Side-chain swaps in a minibinder against a Gordonia protein

The target is the pyridoxamine 5'-phosphate oxidase putative domain-containing protein from Gordonia.

Target sequence, possibly a single domain: MWFHFDGDTIFVISQPRAGKIKNIVSNSLVSFHLDGDGTLGNGVLTMECRAQLAPVSDTPERLTAYLSKYESRIRDALQSTPSRYADEFSEGVILTPLAIRAW

Starting minibinder, 76 residues: MIKRIIFERDEARNRFRAILELEDGEAYIGVYDGNIMELYDKKTGRPLMAEEAPPPKSNLEAVKLLLSFVDKHEAQ

The predicted pose of the binder on its target:
């Protein structure tokens, strides 16, 4: 799954109601599991993010950066254009990493 | 998107290493030695990128440094 990271937030786009995002509620907290390898005494870590969902048309700067990052793959591998791709993958998810927590 | 991060940080030595796995099957190894951040393809071991970076001051900053390097590599 493609993403763009601007230094503060992770931005992904998908088709509306895609399975990977259908259960994410805007302004909710989501967690990603980070495994430790045991050499530092860290067993389990999680990255806690705030999730925000919006149509990609509401986030033009993030959308532009995302499409610029993948432009050659959109044109060459998918035989499409950035505009057509954004019409199809029109649901945006912004993930803001807030914390790494140990358990 | 991100499937899994395996992450280990030695705060006292300002070092960390990580494995980032993406849901599309791409996977990367990130290694920070106190001065230089390096990125490798996990499947082949091929070096992808290496740049100086200031030491991260927290686990969150270290993960953000990793994500920034992966993003920069993928944008090329």
């Amino acid at each position: 799954m493609w993403f763009h990271f601007d230094g503060d937030t992770i931005f992904v786009i998908s088709q509306p109601r895609a399975g990977k995002i259908k259960n994410i509620v805007s302004n909710s907290l989501v967690s990603f599991h980070l495994d430790g390898d045991g050499t530092l005494g860290n067993g389990v870590l999680t990255m806690e993010c705030r999730a925000q969902l919006a149509p990609v048309s509401d986030t033009p700067e993030r959308l532009t950066a995302y499409l610029s990052k993948y432009e050659s793959r959109i044109r060459d591998a998918l035989q499409s254009t950035p505009s057509r791709y954004a019409d199809e993958f029109s649901e945006g998810v912004i993930l803001t990493p807030l914390a790494i927590r140990a358990w | 998107m991100i499937k899994r991060i395996i992450f280990e940080r030695d705060e006292a030595r300002n070092r960390f290493r990580a494995i980032l796995e993406l849901e599309d099957g791409e996977a990367y190894i990130g290694v920070y030695d106190g001065n230089i951040m390096e990125l490798y393809d996990k499947k082949t071991g091929r070096p992808l990128m290496a740049e100086e970076a200031p030491p991260p001051k927290s686990n969150l900053e270290a993960v953000k440094l990793l994500l920034s390097f992966v993003d920069k590599h993928e944008a090329q």

All structures and outcomes here are model predictions, so experiments might show something different.

The first mutant swaps L22F and E23D into the binder, and predicted affinity rises. On the second strand, L22 rests against target F3, while the larger F22 reaches target M1 as well. In the adjoining loop, shortening E23 to aspartate gives up a salt bridge to target K20. Broader nonpolar packing may outweigh that loss, though the swaps are not tested separately. This mutant becomes the incumbent, the design that later mutants are built on and compared with until it is displaced.

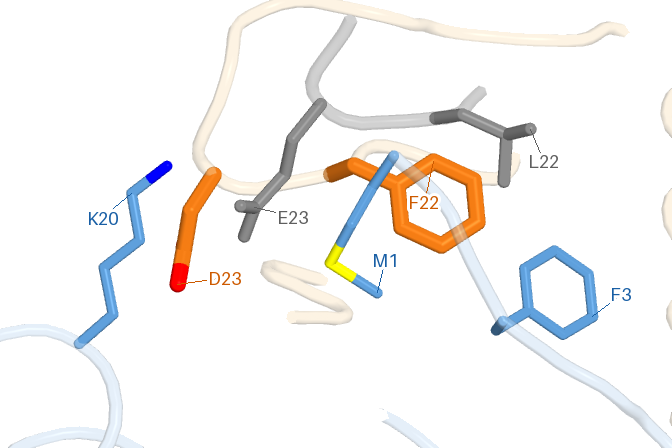
L22F and E23D near target M1, F3 and K20, with old side chains gray, new ones orange and target residues blue. The close-ups each come from a single predicted structure, whose polar contacts are dashed; only those that persist from model to model count as bonds in the text.

With F7L and E74Q, predicted affinity holds about level. On the binder's first strand, F7 lies against target L45, which leucine only grazes. In the helix, Q74 replaces a salt bridge to target K69 with a hydrogen bond and keeps the bonds to target Y70 and R73, so the charge seems dispensable. Neither swap is kept.

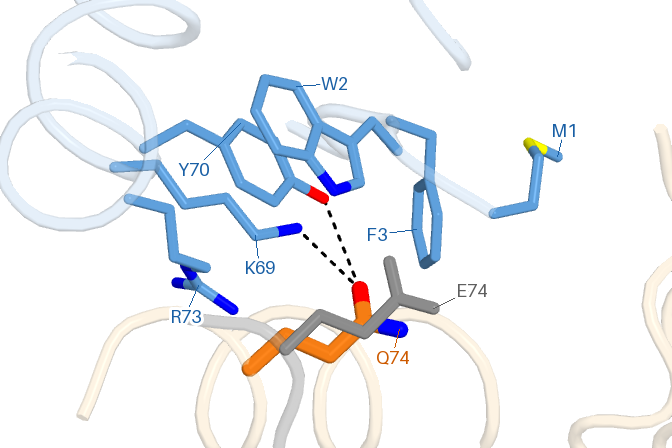
E74Q beside target K69, Y70 and R73.

The helix swaps N59S and L67Q make predicted affinity fall sharply. In the incumbent, N59 touches target I100, and L67 sits against target F5 and I10. The mutant cannot be placed reliably, so its contacts are unknown. A polar glutamine plausibly suits that greasy patch poorly, but the shorter serine may also contribute. The incumbent stays.

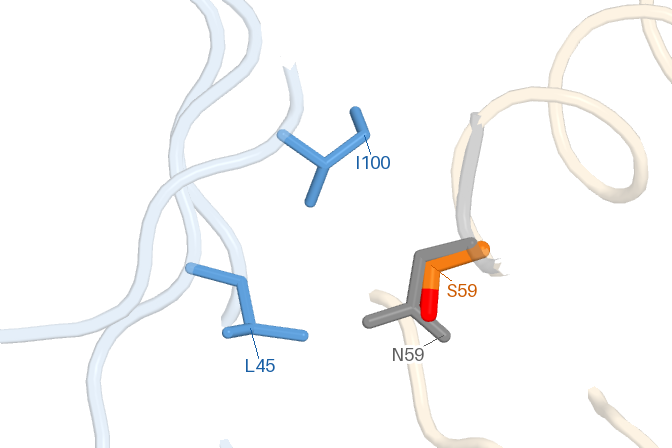
N59S, overlaid on the incumbent's pose, with target L45 and I100.

Next come D71N and E74Q, and predicted affinity rises. Both helix residues trade salt bridges with target K69 for hydrogen bonds and packing against it, and N71 keeps the bond to the backbone of target F5. Neutral amides apparently serve well beside this lysine. The earlier level result with E74Q points toward D71N, but F7L clouds that comparison. Both swaps enter the incumbent.

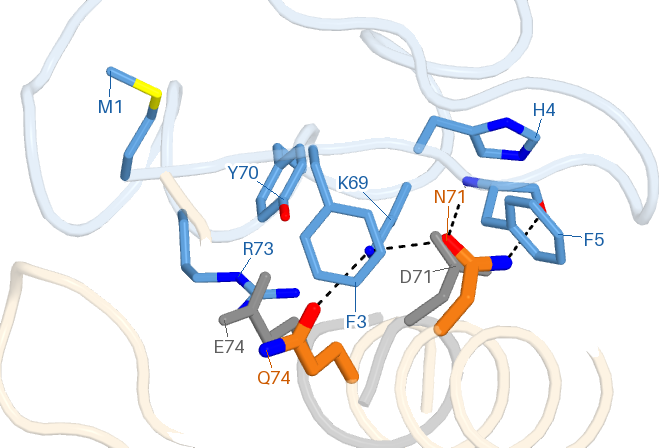
D71N and E74Q among target F3, H4, F5, K69, Y70 and R73.

Pairing E8F with A75Q brings a large fall in predicted affinity. On the first strand, E8 leans on target L40, whereas phenylalanine meets target T39. Near the helix end, Q75 makes fuller contact with target K69 than alanine does, but binder L67 loses target I10. The new packing may not repay the old, and both swaps are dropped.

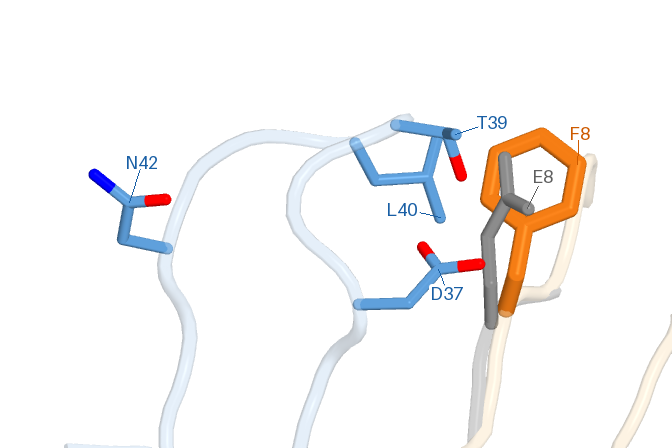
E8F beside target D37, T39, L40 and N42.

When F7L is combined with L60Y, predicted affinity falls steeply. The incumbent's F7 contacts target L45 and N42, and its helix residue L60 nestles against target P97 through I100. No trustworthy arrangement emerges for the mutant. Since F7L was tolerated in another pairing, crowding by tyrosine is the likelier cause. Neither is retained.

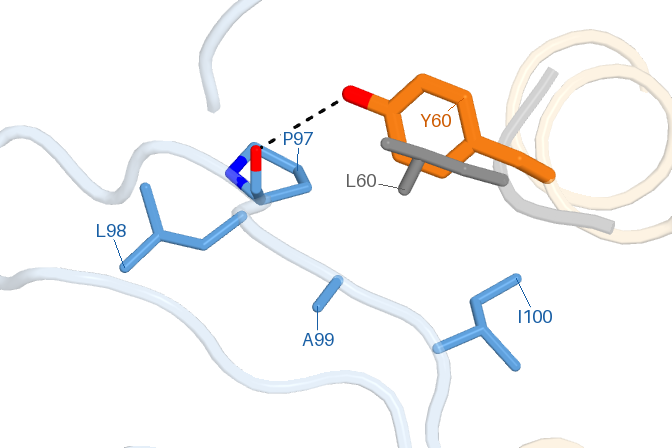
L60Y with target P97, L98, A99 and I100.

For E8M with N71L, predicted affinity falls a long way. The mutant's placement is too uncertain to read contacts from. Leucine, however, cannot make the side-chain hydrogen bonds that N71 offers target K69 and the target F5 backbone. That is a plausible cost, alongside any disturbance where binder E8 meets target L40. The incumbent stands.

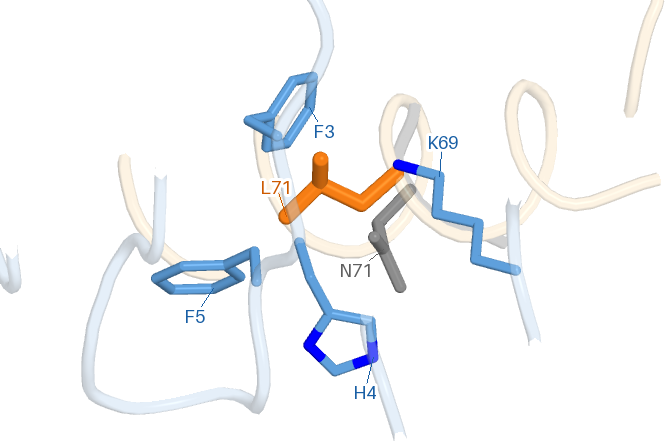
N71L, superimposed on the incumbent's pose, near target F3, H4, F5 and K69.

The loop swaps I6P and E11A follow, and predicted affinity rises greatly. Binder position 6 only brushes the target before and after, and position 11 has no lasting contact either way. The change shows in their neighbours: binder I5 and F7 gain backbone hydrogen bonds to target H33 and L34 respectively, and binder R4 settles against H33, although binder L60 leaves target P97 through A99. Proline restricts backbone rotation and may hold this segment in a shape suited to pairing, but a role for E11A cannot be excluded. Both are carried forward.

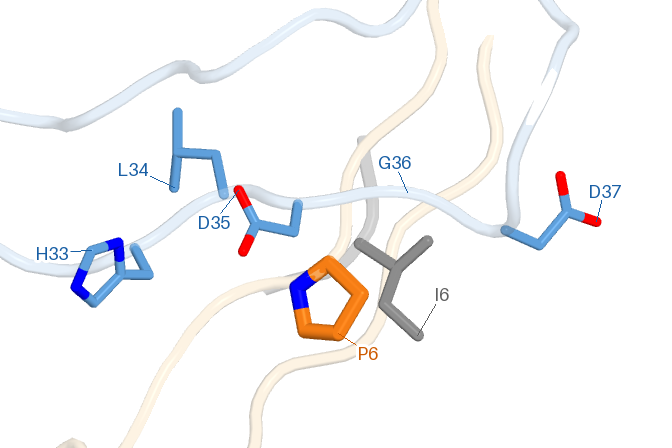
I6P alongside target H33 through D37.

With E8K and L67M, predicted affinity falls sharply. Binder E8 touches target L40 and hydrogen-bonds to the backbone of target D37, despite their like charges. Lysine might seem a better partner for that aspartate, yet it finds no stable contact. Binder M67 still meets target F5 and I10, so the visible loss is at position 8, though methionine may also fit less snugly. The mutant is set aside.

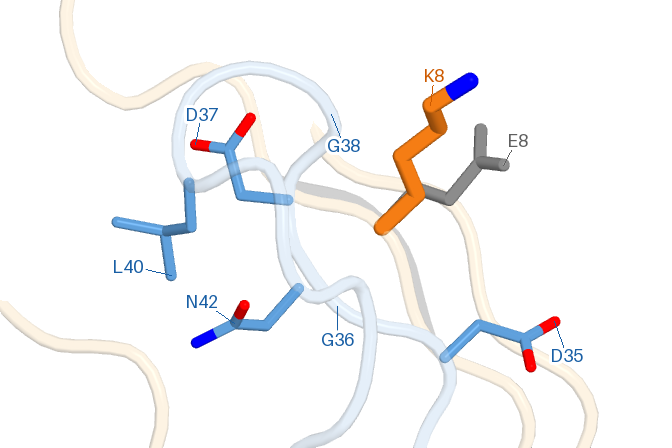
E8K near target D35, D37, L40 and N42.

Swapping in F22L and Q74A produces a large fall in predicted affinity. Binder F22 covers target M1 and F3, while leucine only skims M1. Alanine at 74 touches target K69 but loses glutamine's hydrogen bonds to target K69 and Y70 and its packing against target F3. Both smaller side chains probably leave this region less well covered, and neither is kept.

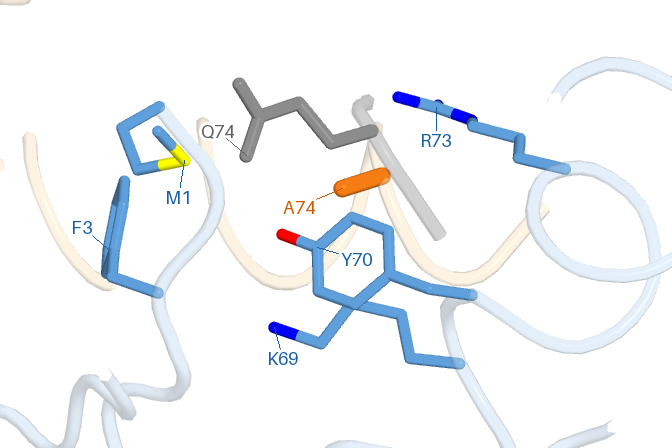
Q74A with target F3, K69, Y70 and R73.

Under F22Y and D23Y, predicted affinity falls steeply. Binder Y22 still lies against target M1 and F3, and position 23 remains without a steady partner. Binder D24 loses its hydrogen bond to the backbone of target M1, but the contacts do not readily explain so large a change. The incumbent remains.

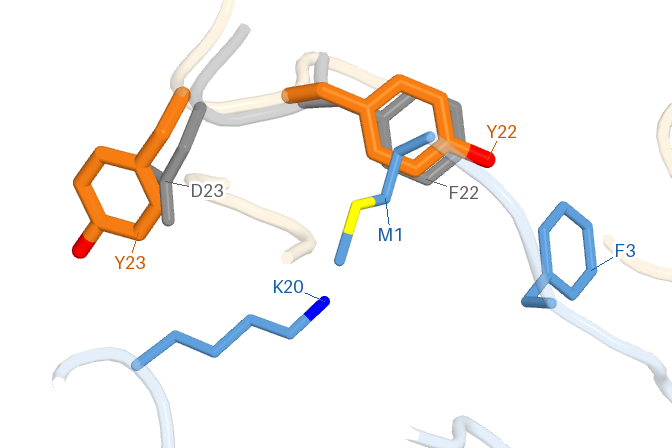
F22Y and D23Y beside target M1, F3 and K20.

The next mutant carries R4K and P6E, and predicted affinity falls far. Lysine lacks arginine's packing against target H33, and E6 puts a negative charge beside target D35. The backbone bonds of binder I5 and F7 also slip from target H33 and L34 to D35. This fits the idea that proline sets the alignment, though repulsion and the loss of arginine could matter too. Both swaps are discarded.

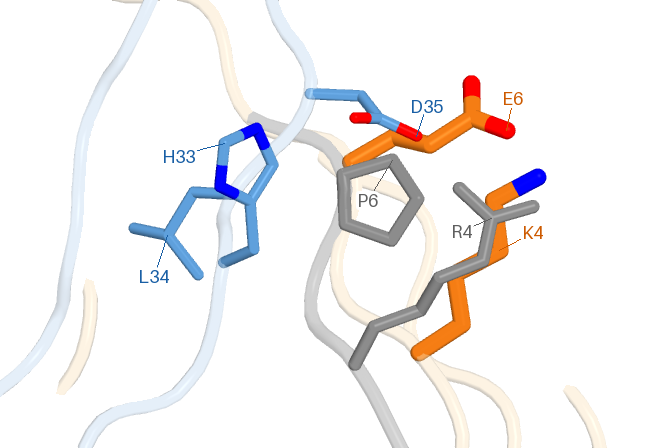
P6E and R4K along target H33, L34 and D35.

With F22L and D23A, predicted affinity falls heavily. Position 23 holds no steady contact in either form, while binder L22 makes only glancing contact with target M1 and F3. Nearby, binder N71 loses target F3 and binder Q74 loses its bond to target Y70. The phenyl ring may support this whole cluster, and the incumbent keeps both its residues.

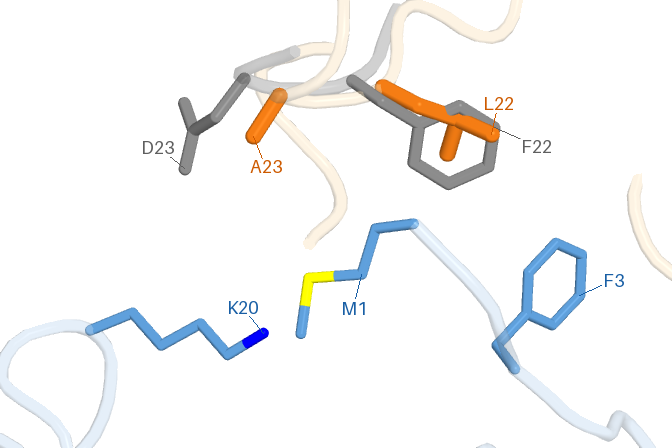
F22L and D23A near target M1, F3 and K20.

Introducing I5M and K64R makes predicted affinity fall sharply. Binder M5 preserves the contacts with target H33 and L34, and R64 in the helix stays against target F5 while adding a hydrogen bond to the backbone of target P97. Apart from binder R4 leaving target H33, the contacts offer little explanation. The swaps are not adopted.

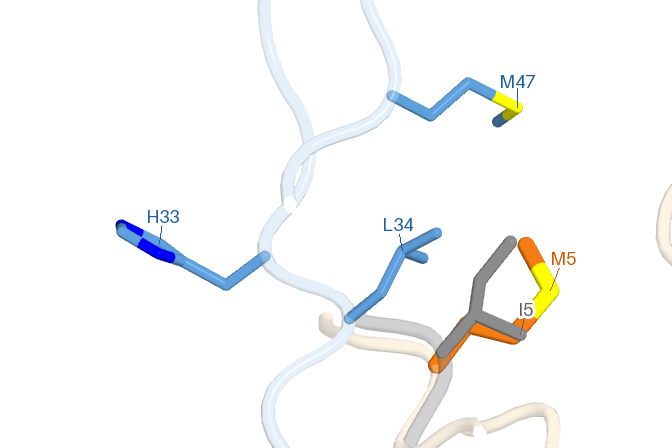
I5M with target H33, L34 and M47.

After S68F and N71P, predicted affinity falls steeply. Both original helix residues lie against target F5, and the mutant has no dependable placement. Proline cannot reproduce asparagine's hydrogen bonds and tends to distort helices, while phenylalanine may be too bulky for serine's space. The incumbent is unchanged.

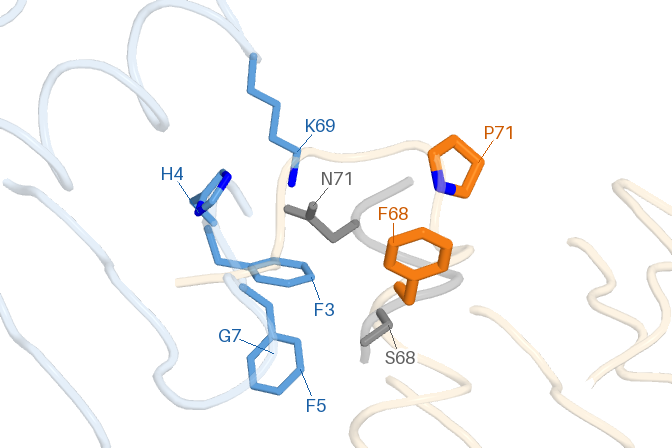
N71P and S68F, laid onto the incumbent's pose, near target F3, H4, F5, G7 and K69.

Combining M1I with P6R gives a large fall in predicted affinity. Isoleucine packs against target M1, V12 and L95, where the binder's methionine makes only faint contacts, and R6 merely grazes target D35. However, binder I2 and R4 lose target F32 and H33, and the backbone pairing again shifts to target D35. Seeing that shift with both replacements of proline strengthens the case that P6 shapes this segment. Neither swap is kept.

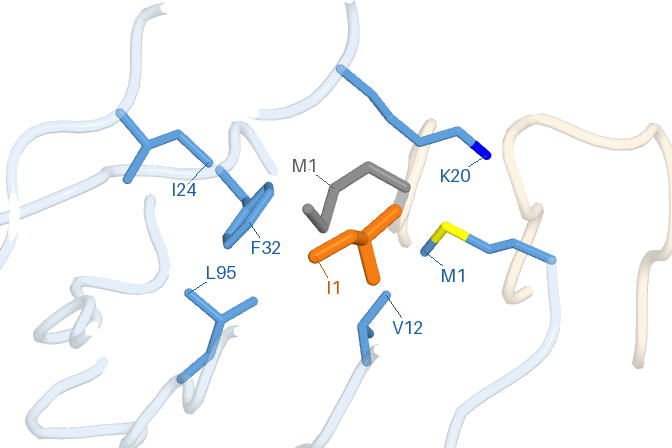
Binder M1I among target M1, V12, F32 and L95.

The best design overall carries I6P, E11A, L22F, E23D, D71N and E74Q. Its predicted affinity is far above that of the start, and its interface is modelled with confidence.

Final sequence: MIKRIPFERDAARNRFRAILEFDDGEAYIGVYDGNIMELYDKKTGRPLMAEEAPPPKSNLEAVKLLLSFVNKHQAQ

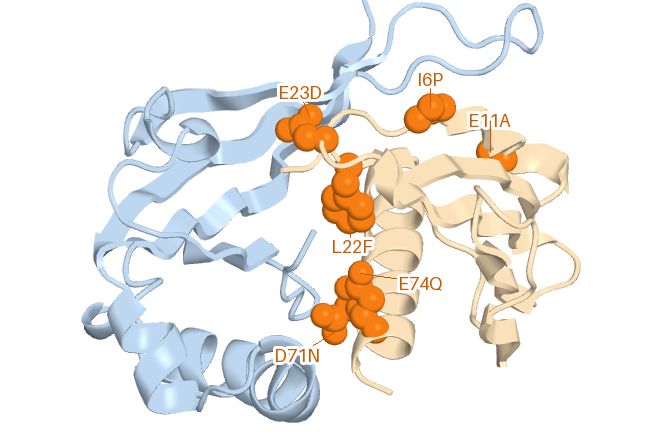
The final complex, with the target pale blue, the binder pale orange and side chains that differ from the start as orange spheres.

The predictions favor a binder whose backbone at positions 5 and 7 pairs with target H33 and L34, with proline at 6 apparently setting the shape. Around it they favor arginine at 4 against target H33, isoleucine at 5, and glutamate at 8 reaching the target D37 backbone and L40. Over target M1 and F3 they prefer phenylalanine at 22 to leucine or tyrosine.

Along the binder's helix, they favor leucine at 60 against target M47 and I100, leucine at 67 against target F5 and I10, and a small residue at 68. Positions 71 and 74 suit hydrogen-bonding amides around target K69, with no need for salt bridges. Because every swap came with a partner, these preferences are inferences. On that basis, the predictions argue against replacing P6 or E8, adding aromatic bulk at 60 or 68, making 67 polar, or removing the hydrogen-bonding groups at 71 and 74.